# Changes to a nanobody against a Pelobates pyrin domain-containing protein

The target was a pyrin domain-containing protein from Pelobates.

Target sequence: MARTTRGLILSALEDLLEVDFRRFKNHLNDATIITGFGPIPRGRLENADRMDTANIVYNHFSERNSLIATIITLEAIDQRSLADRLRNEIPANYQADLR

Starting nanobody, numbered sequentially along the chain: QVQLQESGGGLVMTGGSLRLSCAVSGRTSSINNFAWFRQAPGKEREFVSGMLLLLDLTYSADSVKDRFTISRDKTKNTVYLQMNSLKPEDTAVYYCAATRGHIVSSNVPVSDLEYWGQGTQVTVSS

Folding the sequences together gives this model.
């Protein structure tokens, strides 16, 4: 099991079927996931594999917010069981008071 | 739509405590954040504290982060602001607000919030 934020994101993406991974990337491009962070441009995502995508998400939202963004995106594409798994990796007293 | 109604404001002495309530009703299933804002006389409405419902994560302005706590009672559809160690500069009208957006920052402009209450006056006297 991955123990870093980047590793947790990658592990979740690796568990997606190819069609759902494409839906994940499409949602990152089409939507404002977190207010104040713009959508990720299509040119960065269209040829990105799961490892590339985990790095892109990590860097785009910064460390703490990237896990939150991943959970939001998984829920938006109806991957609630993966979203719930990641939610359980976040400490109960997790504080995201900075971007 | 979504209706927000604040209560619990009033006059309190410096150093005192007060708990504001925000009753939430209507179509609430799409709401992802609640926030408290305040507006002092002659000043712009400013962010105080907020909560992302997905993870019950809270965010507060630096000026209040050690003194004010946002919380929620899911069973009562109520959002609270516990205000401790009150100072005269905390005197303001306090507004409850909500949005469908996901907010994880303590730097929150008024324009990010879609639904607003009518406000409740808090006056802190010396």
């Amino acid at each position: 099991m991955a123990r870093t934020t980047r590793g947790l994101i990658l592990s979740a993406l690796e568990d997606l079927l190819e069609v759902d991974f494409r839906r994940f990337k499409n949602h990152l491009n089409d939507a404002t996931i977190i207010t104040g962070f713009g959508p990720i441009p299509r040119g960065r995502l269209e040829n990105a594999d799961r490892m590339d995508t985990a790095n892109i998400v990590y860097n785009h939202f910064s460390e703490r917010n990237s896990l939150i963004a991943t959970i939001i995106t998984l829920e938006a594409i109806d991957q609630r069981s993966l979203a719930d798994r990641l939610r359980n990796e976040i400490p109960a007293n997790y504080q995201a008071d900075l971007r | 739509q979504v209706q927000l109604q604040e209560s619990g404001g009033g006059l309190v002495m410096t150093g005192g405590s007060l708990r504001l309530s925000c009753a939430v009703s209507g179509r609430t299933s799409s709401i992802n954040n609640f926030a408290w804002f305040r507006q002092a006389p002659g000043k712009e409405r400013e962010f105080v504290s907020g909560m992302l419902l997905l993870l019950d994560l809270t965010y507060s302005a630096d000026s209040v982060k050690d003194r004010f706590t946002i919380s929620r009672d899911k069973t009562k559809n109520t959002v609270y602001l516990q205000m401790n160690s009150l100072k005269p500069e905390d005197t303001a009208v306090y507004y409850c607000a909500a949005t469908r957006g996901h907010i994880v920052s303590s730097n929150v402009p008024v324009s990010d919030l879609e639904y607003w209450g009518q406000g409740t006056q808090v006056t802190v006297s010396s």

All structures and binding outcomes described here were computed, and none was measured in an assay.

## L55D, H102I and D112V

In the binder's CDR2, Leu55 lay against target Ile68, Arg87 and Ile90. In CDR3, His102 hydrogen-bonded through its backbone to target Thr35 and touched Ile72, while Asp112 also met Thr35. Against the starting design, this mutant lost heavily on predicted affinity. It could not be placed reliably on the target. A charge among isoleucines may have been costly, but the changes were not separated.

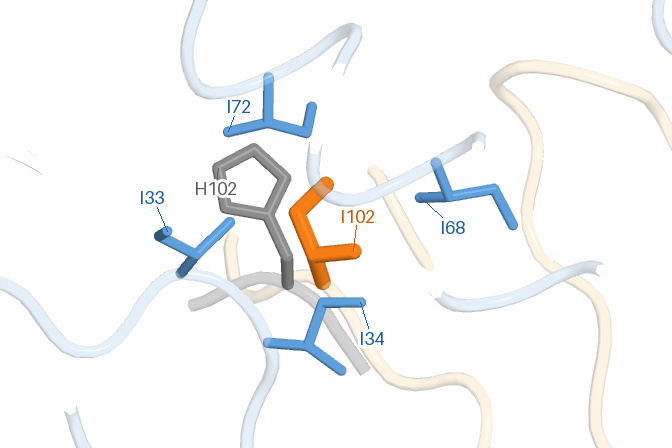
H102I near target Ile33, Ile34, Ile68 and Ile72, with the old side chain gray, the new one orange and target residues blue. These views use one predicted model apiece and draw its polar contacts as dashes; the discussion ignores those that don't recur across predictions.

## L57F, Y59E and D112N

Binder Leu57 rested on target Tyr94 and Asp112 on target Thr35, while Tyr59 had no lasting contact. The mutant was predicted to be a much weaker binder than the starting design. Its binding position was uncertain, so no contacts explained the loss.

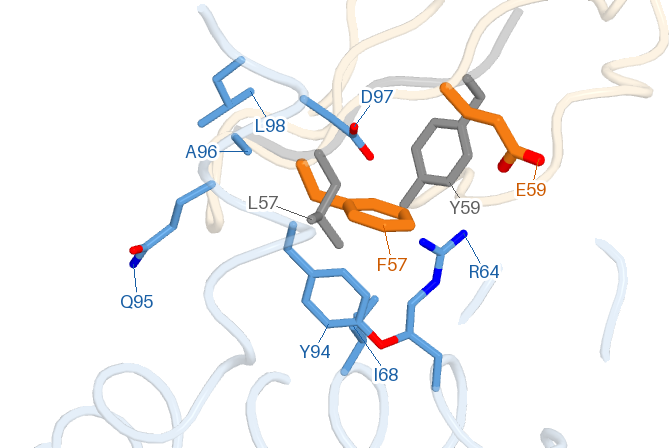
L57F and Y59E, with target residues including Arg64, Ile68, Tyr94 and Gln95.

## D56G, S106P and E114D

Binder Asp56, Ser106 and Glu114 all lacked a consistent partner on the target. Next to the starting design, the mutant was expected to bind about equally well, and it was not kept. Pro106 reached target Arg99, but this contact at the chain's end apparently added little.

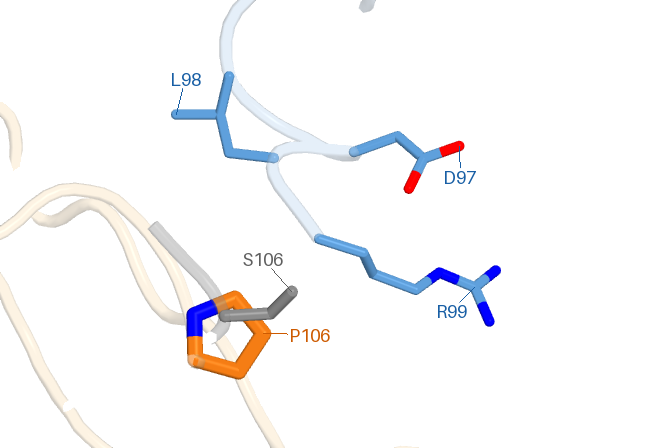
S106P beside target Asp97, Leu98 and Arg99.

## L54G, L55P and L57S

These changes replaced CDR2 leucines: Leu54 on target Ile72 and Glu75, Leu55 on target Ile68, Arg87 and Ile90, and Leu57 on target Tyr94. With them in the sequence, predicted affinity was far lower than at the start. No dependable complex emerged. The loop probably lost too much nonpolar surface, and glycine and proline may also have altered its shape.

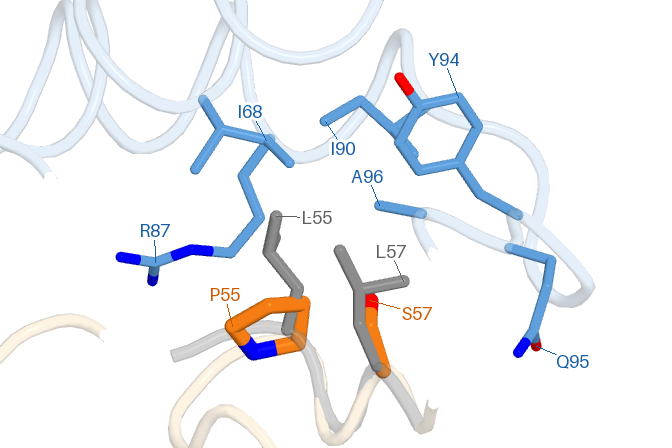
L57S and L55P overlaid on the earlier design's pose, near target Ile68, Arg87, Ile90 and Tyr94.

## L54I, H102Y and N107D

Binder Leu54 and His102 shared target Ile72, with the leucine also touching Glu75 and the histidine bonded to Thr35. Binder Asn107 had no regular contact. Against the starting design, the mutant lost on predicted affinity.

Ile54 added target Ile71 and a backbone hydrogen bond to Arg87, and Tyr102 reached target Ile33 while keeping the Thr35 bonds. Binder Val104, however, came off target Ile68. That loss or the new charge at 107 may have outweighed the gains.

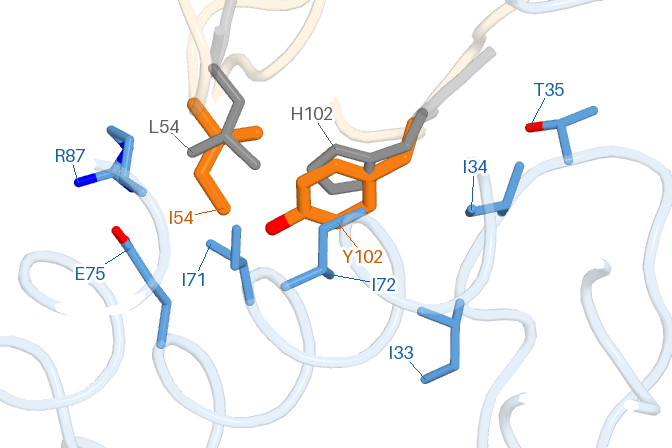
H102Y and L54I, with target Ile33, Thr35, Ile71, Ile72 and Arg87.

## G101K

Gly101, in the binder's CDR3, only grazed target Thr35. The mutant was predicted to be a stronger binder than the starting design and became the best design so far. Lys101 touched Thr35 just as lightly, so its contacts did not explain the gain. Replacing a flexible glycine may have steadied the neighbouring His102 backbone, or the charge may have helped.

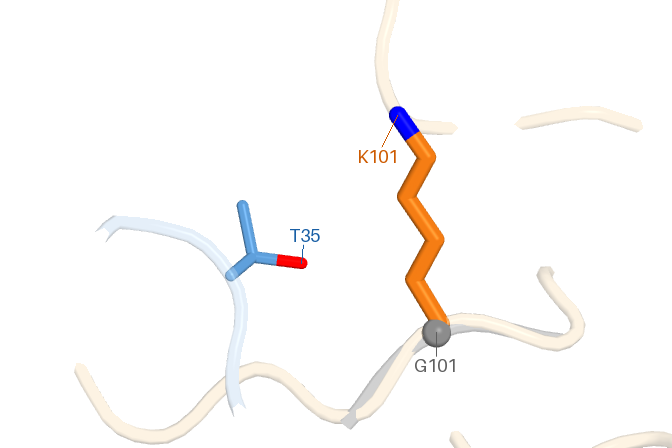
G101K beside target Thr35.

## L54I, L55V and V104T

With Lys101 in place, binder Leu54 sat on target Ile71 and Ile72, Leu55 on target Arg87, and Val104 on target Ile34. Next to the best design so far, the mutant was modelled to bind better, and all three changes were carried forward.

Ile54 added target Glu75 and a backbone hydrogen bond to Arg87. Val55 settled against target Ile68, Ile71 and Tyr94. Thr104, similar to valine in shape but bearing a hydroxyl, kept target Ile34 and hydrogen-bonded to Asn65. Compact branched side chains seemed to suit this helical surface, although no single change could be credited.

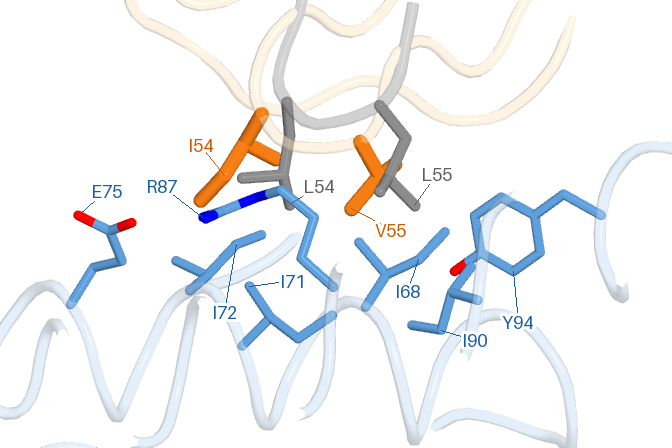
L54I and L55V among target Ile68, Ile71, Ile72, Glu75, Arg87 and Tyr94.

## I54Y, L57D and H102M

Binder Ile54 contacted target Ile71, Ile72, Glu75 and Arg87, and Leu57 brushed target Arg64 and Ile68. His102 leaned on target Ile72 and hydrogen-bonded to Thr35 and the Ile33 backbone. Once these changes were made, computed affinity fell far below that of the best design so far. The mutant had no well-defined placement. Tyrosine may have been too bulky at 54, though either other change could have contributed.

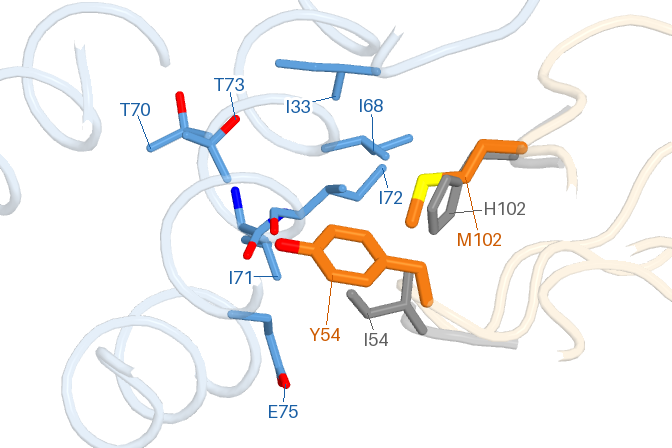
I54Y and H102M overlaid on the earlier design's pose, near target Ile33, Ile71, Ile72 and Glu75.

## H102Y

This change alone replaced binder His102, whose side chain hydrogen-bonded to the backbone of target Ile33. Against the best design so far, the mutant roughly tied on predicted affinity, and histidine stayed. Tyr102 gave up that bond but kept the backbone bonds to target Thr35 and the packing against Ile72. The Ile33 bond therefore looked dispensable when another ring filled the position.

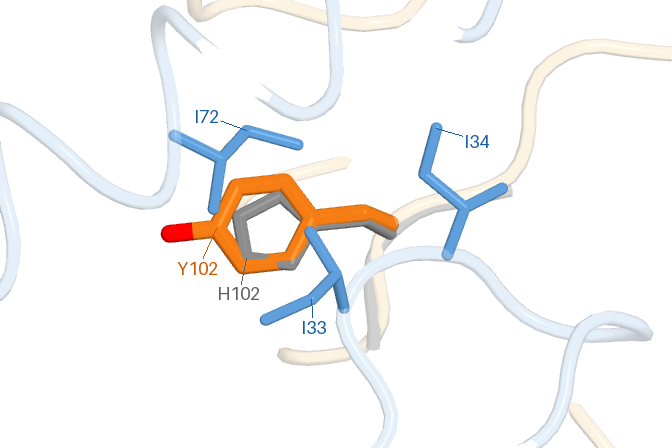
H102Y with target Ile33, Ile34 and Ile72.

## L52R, V55W and L57W

Binder Val55 sat against target Ile68, Ile71 and Tyr94. Leu52 and Leu57 skimmed target Ile68, and Leu57 also skimmed Arg64. The mutant was predicted to be a far weaker binder than the best design so far. No convincing bound arrangement was found. Tryptophan may have overfilled the valine's space, although arginine also brought a charge near a nonpolar patch.

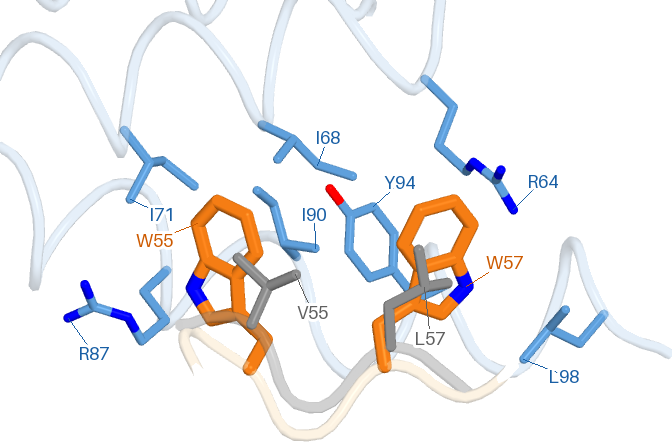
V55W and L57W overlaid on the earlier design's pose, near target Arg64, Ile68, Ile71 and Tyr94.

## S106P

Ser106, in the binder's CDR3, made no persistent contact with the target. Next to the best design so far, the mutant was expected to bind far worse. Its position on the target was unresolved, perhaps because proline restricted the loop carrying His102 and Thr104. The same change had been tolerated alongside D56G and E114D in the starting design, so its effect seemed to depend on the surrounding sequence.

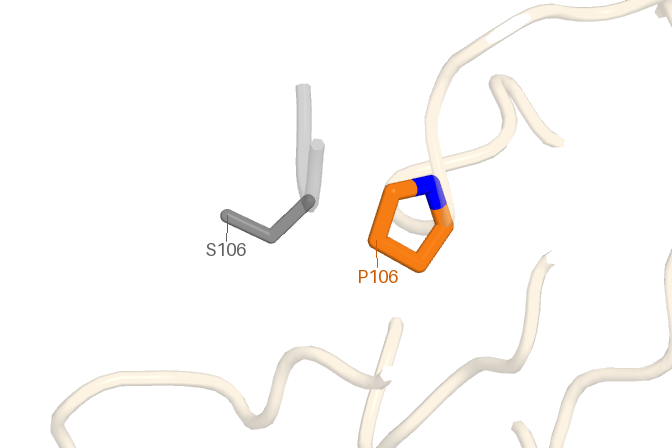
S106P overlaid on the earlier design's pose, with no target residue close enough to draw.

## I54F

Binder Ile54 lay against target Ile71, Ile72 and Glu75, with its backbone bonded to Arg87. With phenylalanine there, predicted affinity was far lower than for the best design so far. Phe54 kept target Ile71 and Ile72 and reached Ile68, but lost Glu75 and the Arg87 bond. Binder Val55 also lost its contact with Ile68. The larger ring probably shifted the loop and crowded out its neighbour, suggesting that shape mattered here as well as hydrophobicity.

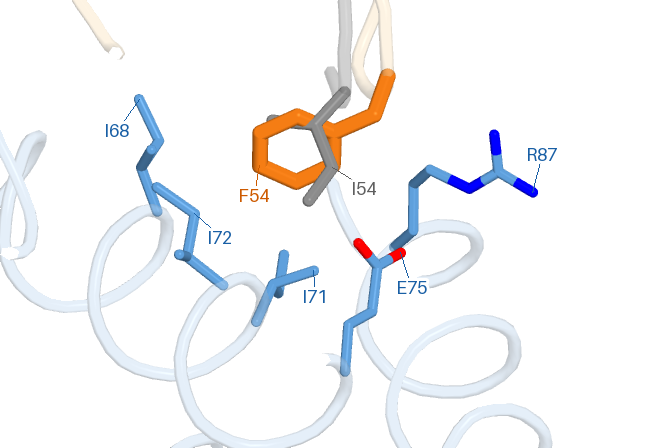
I54F among target Ile68, Ile71, Ile72, Glu75 and Arg87.

## I54A, H102T and T104D

Binder Ile54 covered target Ile71, Ile72 and Glu75; His102 met target Ile33, Thr35 and Ile72; and Thr104 met target Ile34 and Asn65. Against the best design so far, the mutant lost by a wide margin on computed affinity.

Ala54 no longer reached target Ile71 or Glu75. Thr102 kept the Thr35 bonds but exchanged target Ile33 and Ile72 for Ile34. Asp104 formed a salt bridge with target Arg64, giving up Ile34 and the hydrogen bond to Asn65. The backbone of binder Thr58 also bonded to target Gln95. These polar gains apparently could not replace the lost packing.

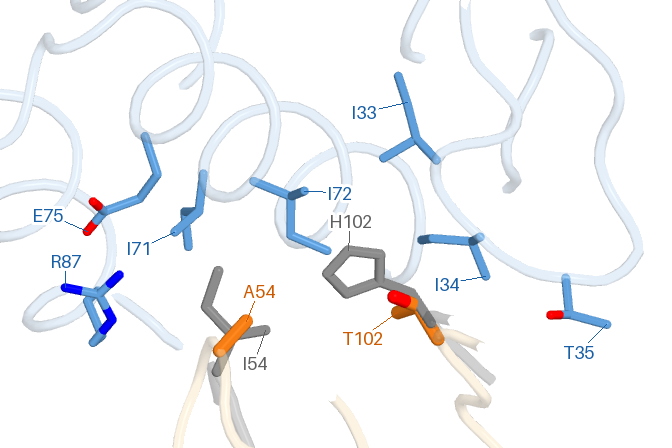
H102T and I54A, with target Ile34, Thr35, Ile71, Ile72 and Arg87.

## V55S, K101G and E114D

Binder Val55 nestled against target Ile68, Ile71 and Tyr94, Lys101 grazed target Thr35, and Glu114 had no stable partner. The mutant was modelled as a much weaker binder than the best design so far. Ser55 made only a faint contact with target Ile90. A small polar side chain probably left the nonpolar patch uncovered, and undoing G101K likely added to the cost.

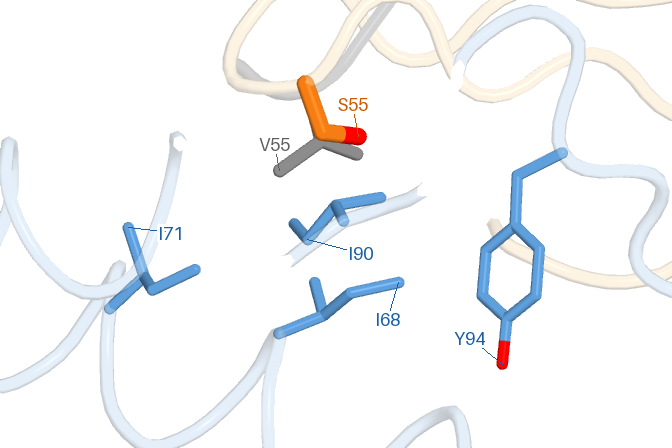
V55S with target Ile68, Ile71, Ile90 and Tyr94.

## I54L, I103L and D112Y

Binder Ile54 spanned target Ile71, Ile72 and Glu75, while Ile103 and Asp112 only just reached target Thr35. Next to the best design so far, the mutant was predicted to bind much worse. Leu54 kept the bond to target Arg87 but lost Glu75. Leu103 and Tyr112 both pressed against target Thr35, and binder His102 lost a backbone hydrogen bond to it. Crowding around Thr35 may have disturbed that bonding.

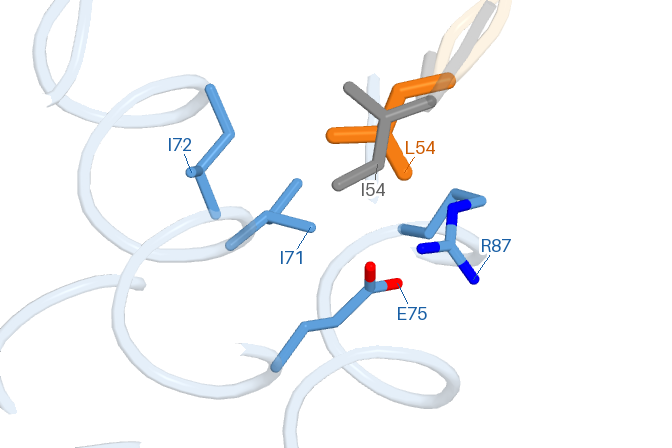
I54L with target Ile71, Ile72, Glu75 and Arg87.

## E114D

Glu114, late in the binder's CDR3, had no sustained contact with the target. With aspartate there, predicted affinity was essentially unchanged from the best design so far, and glutamate was kept. Asp114 preserved the charge and likewise found no partner. This change was thus an unlikely cause of the loss seen with V55S and K101G.

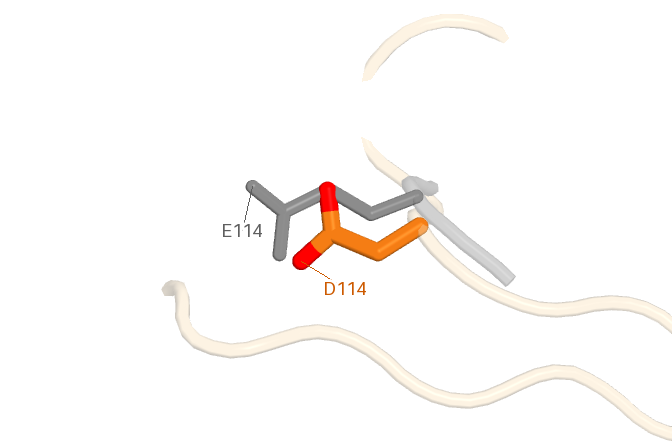
E114D, with no target residue near enough to show.

## L52A, I54V and L57W

Binder Leu52 and Leu57 lightly touched target Ile68, and Leu57 also brushed Arg64. Ile54 rested on target Ile71, Ile72 and Glu75. Against the best design so far, the mutant lost on predicted affinity.

Trp57 spread across target Arg64, Ile68, Ile90, Tyr94, Gln95 and Leu98 and hydrogen-bonded to Gln95. However, Val54 lost target Ile71 and Glu75, Ala52 fell out of contact, and binder His102 lost its bond to target Ile33. The broad new contact at the edge seemingly did not compensate for thinner packing at 54.

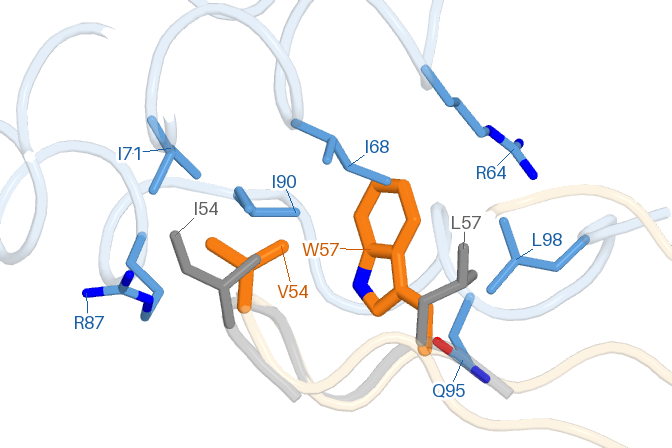
L57W and I54V, with target Arg64, Ile68, Ile71, Ile90, Gln95 and Leu98.

## The resulting design and what the predictions favored

The best design overall carried L54I, L55V, G101K and V104T. It was predicted to bind far better than the starting nanobody, with a confidently modelled interface.

Final sequence: QVQLQESGGGLVMTGGSLRLSCAVSGRTSSINNFAWFRQAPGKEREFVSGMLLIVDLTYSADSVKDRFTISRDKTKNTVYLQMNSLKPEDTAVYYCAATRKHITSSNVPVSDLEYWGQGTQVTVSS

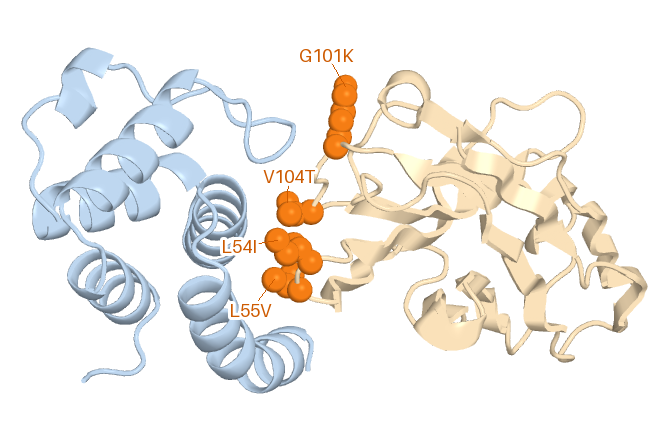
The final complex, with the target pale blue, the binder pale orange and side chains that differ from the start as orange spheres.

The predictions favored an interface carried by binder positions 54, 55, 102 and 104. In CDR2 they preferred compact, branched, nonpolar side chains: isoleucine at 54, against target Ile71, Ile72 and Glu75 with its backbone bonded to Arg87, and valine at 55, against target Ile68, Ile71 and Tyr94. In CDR3 they favored histidine or tyrosine at 102, resting on target Ile72 with its backbone paired to Thr35, and a small side chain such as threonine at 104, touching target Ile34 and bonding to Asn65. Lysine was preferred to glycine at 101 despite making little contact.

The clearest changes to avoid in this design were phenylalanine at 54 and proline at 106, each tested alone. Mutants with several changes also argued, less directly, against smaller residues at 54, polar or very bulky ones at 55, and crowding around target Thr35. New contacts elsewhere did not raise predicted affinity when the packing at 54 was given up.